# Fitting a minibinder to phosphomethylpyrimidine kinase

The binder covers a surface of phosphomethylpyrimidine kinase where an exposed strand runs between helices. The first helix of this 79-residue minibinder lies against one side, and its first strand pairs with the target's strand.

Target sequence: MTKKNSPRESMYRGIAMTVAGSDSGGGAGIQADLKTFAALGIFGTSAITALTAQNSRGVHHVETASPESVRRQMEAVLSDFPVGAAKTGMLAESAIIETGFWLKRRRKQ

Starting binder: SEDLKAFEALIDFHQMAAEELGIPEAAINVSLTLAPDKVPLIQIEVPGLSKEEAERLEKKYEEYARKNYGVEVKVEIIN

Every structure here is computed, and every effect comes from comparing predicted interfaces rather than from measurement. Each candidate is built on the working design and replaces it only by ranking higher. Substituted residues always belong to the binder, and the residues they touch to the target.

## The paired strand and the helix beside it

N29 rests against M90 and hydrogen-bonds to its backbone, while T33 only grazes G84, A85 and F101. Would N29S with T33Y make predicted binding worse or better? Better, and this becomes the working design. S29 keeps the hydrogen bond, and Y33 reaches A85, E98, T99 and W102. The ring plausibly covers surface that threonine cannot, though the pose also shifts and neither substitution is tested alone.

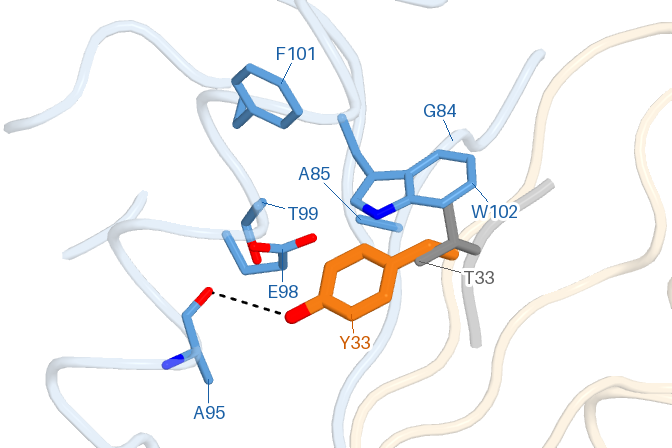
T33Y near target A85, E98, T99 and W102, with the old side chain gray, the new one orange and target residues blue. In every panel, a dashed line is a polar contact in that particular model; the text follows the consensus of the predictions, so the two can differ.

F7 nestles among M17, M74, L78 and A86, and L32 touches A86 and pairs with its backbone. With F7W and L32Y, would the modelled grip be firmer? No, far less firm. No reliable pose emerges, perhaps because these sites lack room for larger rings.

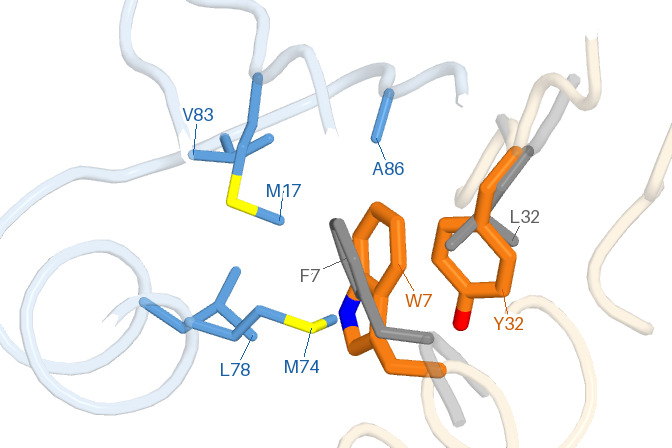
F7W and L32Y with target M17, M74, L78 and A86.

L10 touches T88, and Y33 spans A85, E98, T99 and W102. Are L10M and Y33I predicted to make the binder stickier? No, binding looks unchanged, so neither is kept. M10 extends to A86 and K87, while I33 merely brushes G84 and A85. A gain may be offsetting a loss.

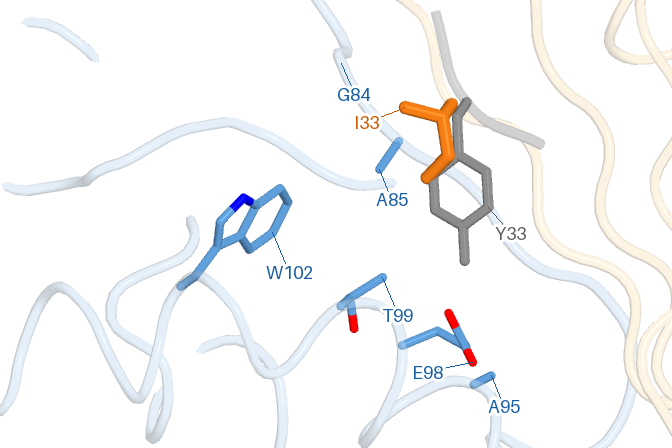
Y33I with target A85, E98, T99 and W102.

V30 and L34 touch T88 and G84 respectively and pair with their backbones; L34's backbone also bonds to R106. Any predicted binding penalty from V30H with L34D? Yes, a large one. The model cannot place the binder with confidence. Polar side chains may disrupt the strand pairing, but either could be responsible.

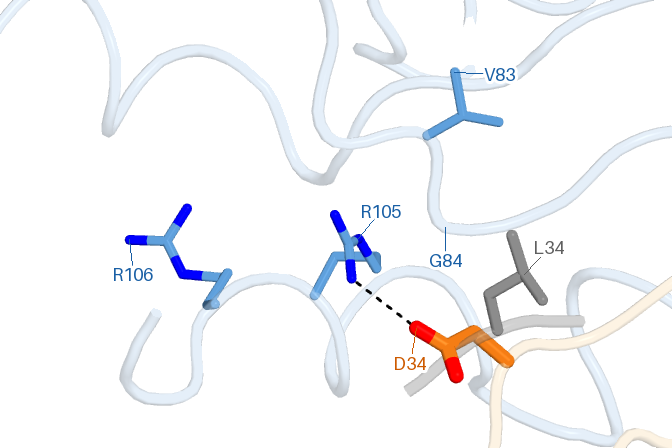
L34D with target V83, G84, R105 and R106.

## The first helix and the neighboring strands

L4 lies across R71, M74, E75 and L78, S29 bonds to the M90 backbone, and S31 skims the surface. Would L4V, S29A and S31N weaken or strengthen computed binding? They weaken it. V4 retains only E75, A29 loses the hydrogen bond, and N31 stays marginal. Valine is probably too short to span leucine's patch, although the lost bond may contribute.

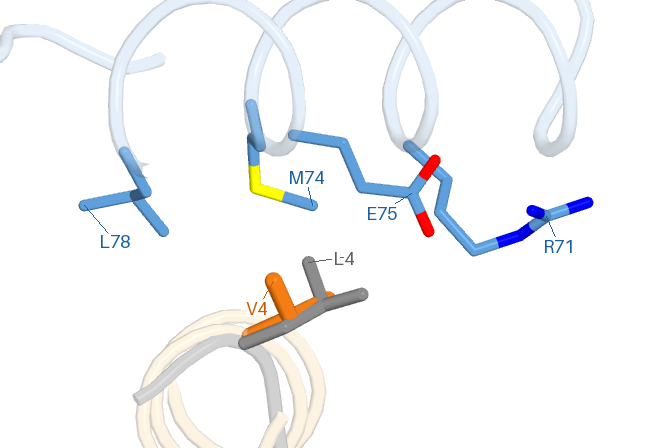
L4V with target R71, M74, E75 and L78.

F7 sits among M17, M74, L78 and A86, while E8 and S31 hardly meet the target. Would F7L, E8L and S31A give a firmer predicted hold? Yes, and all three carry forward. L7 keeps M17, M74 and L78, L8 settles onto M74, and A31 remains peripheral. Binder D3 also gains L78. Replacing a charge with leucine beside the nonpolar M74 is a plausible benefit, but the credit cannot be divided.

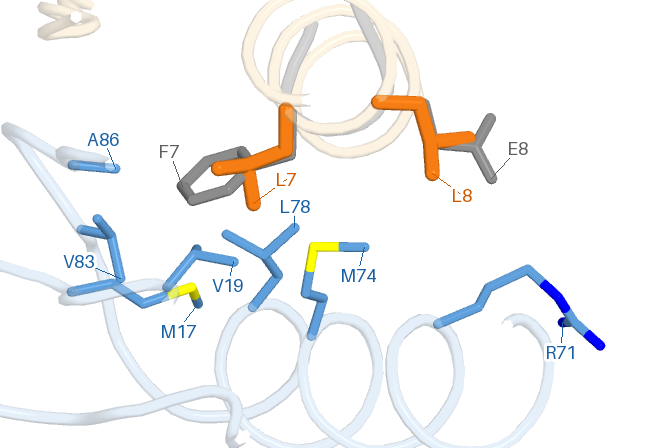
F7L and E8L with target M17, R71, M74 and L78.

L4 now touches M74, E75 and L78, and L34 lies against G84. Are L4A and L34K likely to make the modelled binder stickier? No, much less sticky. A4 scarcely reaches the target, and K34 keeps its backbone pairing but no longer rests on G84. Binder L32 also loses side-chain contact with A86. Reduced nonpolar contact at both sites could explain the drop.

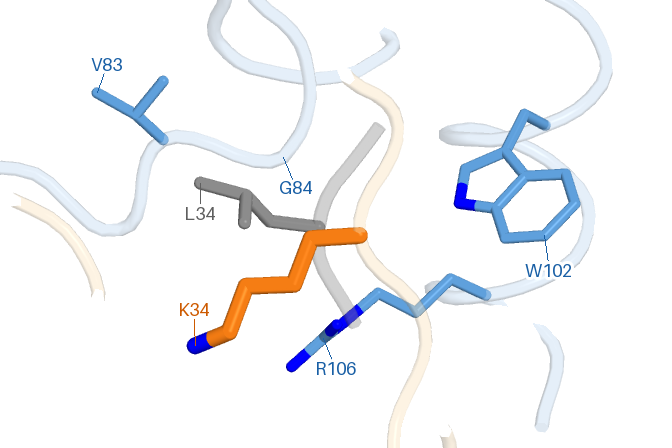
L34K with target V83, G84, W102 and R106.

L8 covers M74, and E45, on the binder's second strand, hydrogen-bonds to S94. Do L8P and E45K carry a predicted penalty? Yes, a heavy one. Neither new residue holds a steady contact, and binder D3 and L4 lose L78 and M74 respectively. Proline lacks the backbone hydrogen that a helix needs, so it may distort this one; the lysine's share is unknown.

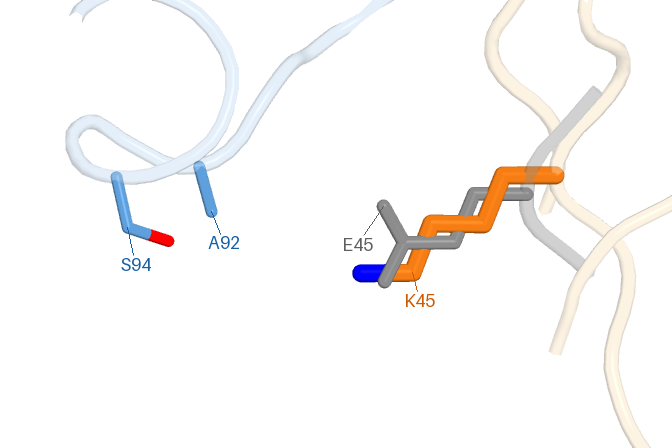
E45K with target A92 and S94.

L7 contacts M17, M74 and L78, A31 skims A86, K87 and A95, and Y33 now also bonds to the A95 backbone. Would L7N, A31G and Y33I make predicted binding worse or better? Far worse. All three new residues make only glancing contact. Asparagine suits a nonpolar site poorly and glycine can loosen a strand. Both are likelier causes than Y33I, which was tolerated alongside L10M.

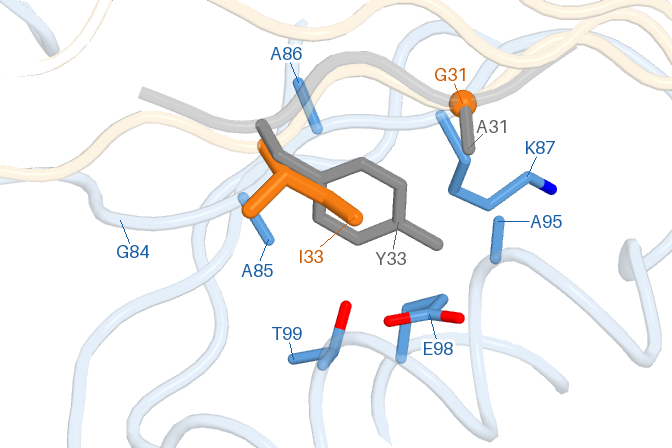
Y33I and A31G with target A85, A86, K87, E98 and T99.

## Along the target's exposed strand

L10 touches just T88, and E45 bonds to S94. With L10M and E45N, would the computed hold be firmer? Yes, and the pair joins the working design. M10 reaches V19, A86, K87 and T88, probably helped by methionine's long, flexible chain, though the gain is not isolated. N45 only brushes A92 and S94, and binder S29 trades its M90 bond for contact with G89, so neither hydrogen bond appears essential.

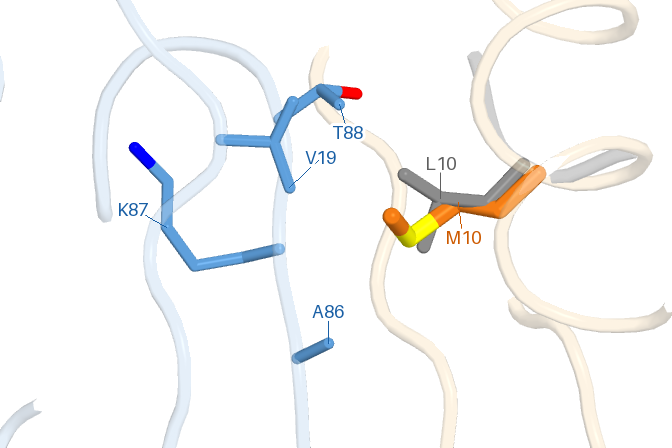
L10M with target V19, A86, K87 and T88.

H14 leans on T88 and hydrogen-bonds to it, while V30 pairs with its backbone. Should H14S and V30F make the binder stickier in the model? No, less sticky. F30 keeps the pairing and adds side-chain contact, but S14 falls short of T88. New backbone bonds form at M90, while binder D3, L4 and L7 lose contacts. The strand's gains seem not to repay the helix's losses.

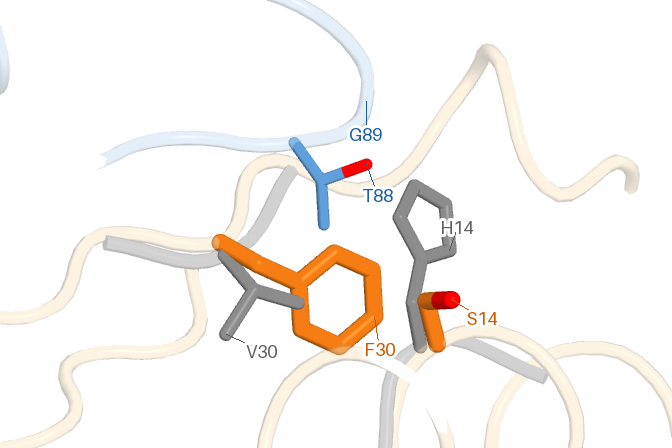
V30F and H14S with target T88 and G89.

L7 contacts M17, M74 and L78, and A35 rests against R106. Any modelled penalty from L7F with A35Q? Yes, there is one. F7 regains A86, but Q35 only grazes R105, and binder D3 and Y33 lose L78 and T99 respectively. The ring's extra contact does not secure an improvement, though the glutamine could be the cause.

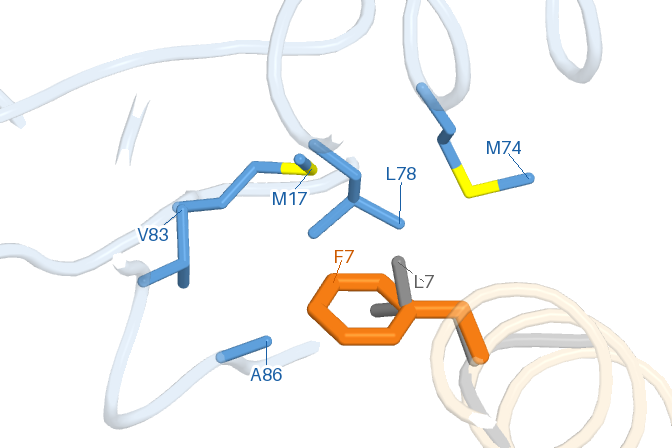
L7F with target M17, M74, L78 and A86.

D3 touches L78, and Y33 covers A85, E98, T99 and W102. Would D3K and Y33I leave predicted binding worse or better? Neither, so the working design stands. K3 still touches L78 despite the reversed charge, and I33 holds only T99. The contacts do not explain why losing the ring costs so little.

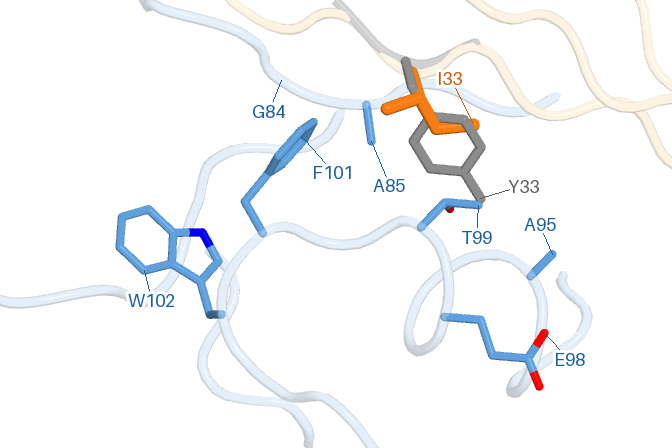
Y33I with target A85, E98, T99 and W102.

## The helical face and its strand partners

L4 spans R71, M74, E75 and L78, and A35 meets R106. Would L4E with A35Q give a firmer predicted grip? No, a looser one. E4 touches only E75, placing two negative charges together, and Q35 moves to W102. Repulsion and lost nonpolar contact are plausible causes, but A35Q also appears in the weaker L7F candidate.

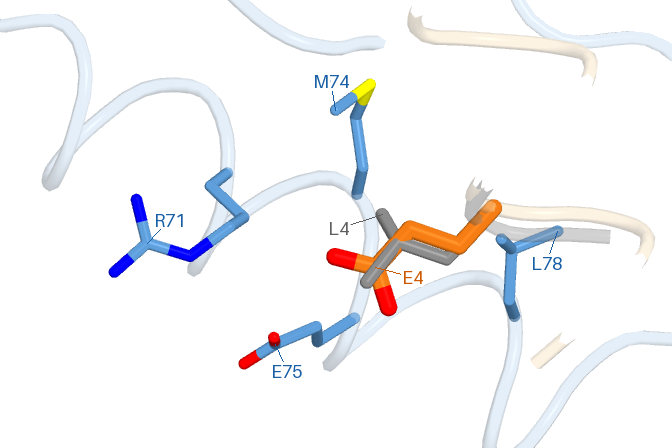
L4E with target R71, M74, E75 and L78.

L4 covers that same patch, and V30 pairs with T88. Are L4I and V30D expected to make the binder stickier? No, far less sticky. I4 retains only E75, and binder D3, L7 and M10 lose contacts, although D30 adds a hydrogen bond to T88. Isoleucine branches next to the backbone, as valine does, which may limit its reach. Aspartate may also be costly to shield from water.

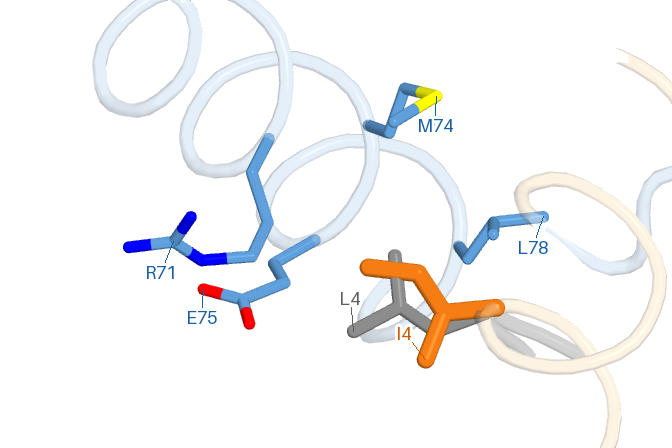
L4I with target R71, M74, E75 and L78.

L4 lies on the target's helix, and H14 bonds to T88. Is a binding penalty predicted for L4D with H14N? Yes, a severe one. No dependable pose is found. Aspartate would bring a negative charge near E75, and asparagine may not reach T88, but without a pose both explanations remain tentative.

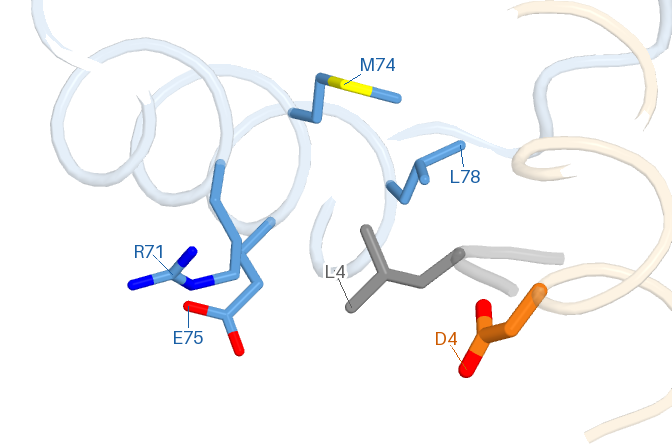
L4D with target R71, M74, E75 and L78.

D3 touches L78, and M10 reaches V19, A86, K87 and T88. Would D3M and M10T make computed binding worse or better? Worse. M3 only skims L78 and V83, T10 has no consistent contact, and binder L4 and L7 lose R71 and L78 respectively. Threonine is probably too short to bridge from the binder's helix to the target's strand.

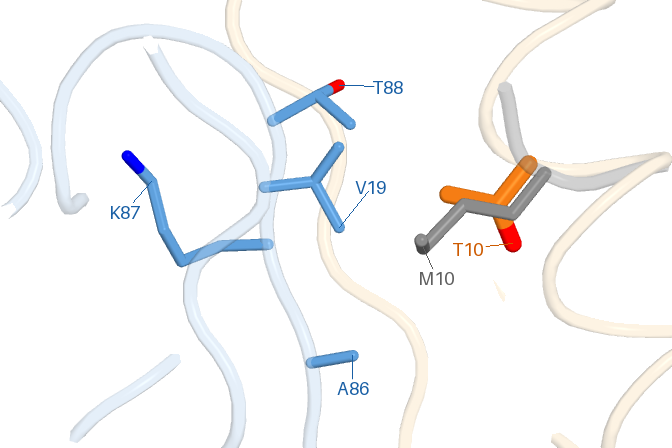
M10T with target V19, A86, K87 and T88.

M10 makes that bridge, V30 pairs with T88, and Y33 covers A85, E98, T99 and W102. With M10I, V30A and Y33F, would the predicted hold be firmer? No, far less firm. I10 keeps only T88, A30 preserves the pairing, and F33 retains A85 and W102. Since Y33I can be tolerated, isoleucine's shorter reach or alanine's weaker preference for strands may matter more than the missing hydroxyl.

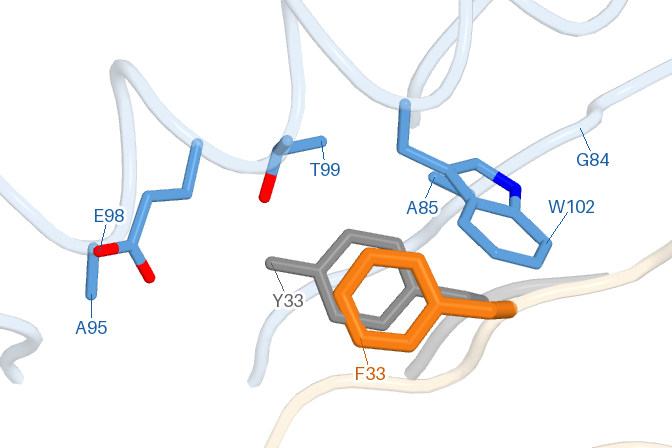
Y33F with target A85, E98, T99 and W102.

## The complete interface

The best design carries F7L, E8L, L10M, N29S, S31A, T33Y and E45N. Its predicted binding is far better than the starting binder's, and its interface is modelled with confidence.

Final binder: SEDLKALLAMIDFHQMAAEELGIPEAAISVALYLAPDKVPLIQINVPGLSKEEAERLEKKYEEYARKNYGVEVKVEIIN

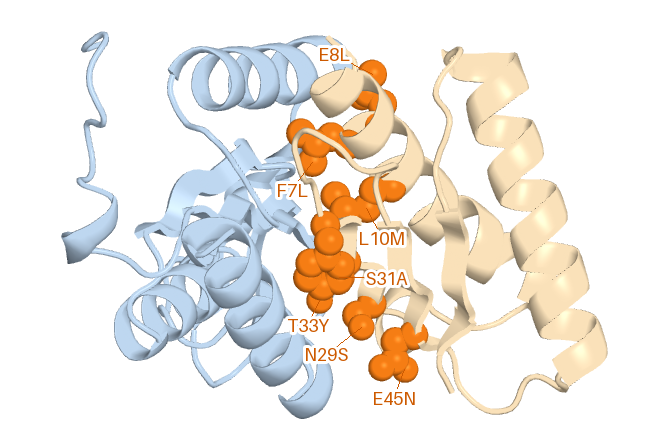
The final complex, with the target pale blue, the binder pale orange and side chains that differ from the start as orange spheres.

Because substitutions always come in groups, each preference is an inference. On the binder's helix, the predictions favor a continuous nonpolar face: leucines at 4, 7 and 8 around target M74 and L78, I11 against V19 and M74, and a long methionine at 10 reaching the target's strand. Histidine at 14 supplies a hydrogen bond to T88.

On the binder's strand and adjoining loop, they favor V30, L32 and L34 paired with the backbones of target T88, A86 and G84, and a small alanine at 35 beside R106. Tyrosine at 33 covers A85, E98, T99 and W102, though isoleucine is sometimes tolerated. Positions 3, 29 and 45 appear more forgiving.

The predictions argue against shorter, charged or backbone-adjacent branched side chains at 4, proline within the helix, asparagine at 7, and shorter residues at 10 or 14. They also disfavor enlarging 7 and 32 together, replacing valine at 30 with the residues tried, and placing a charge at 34.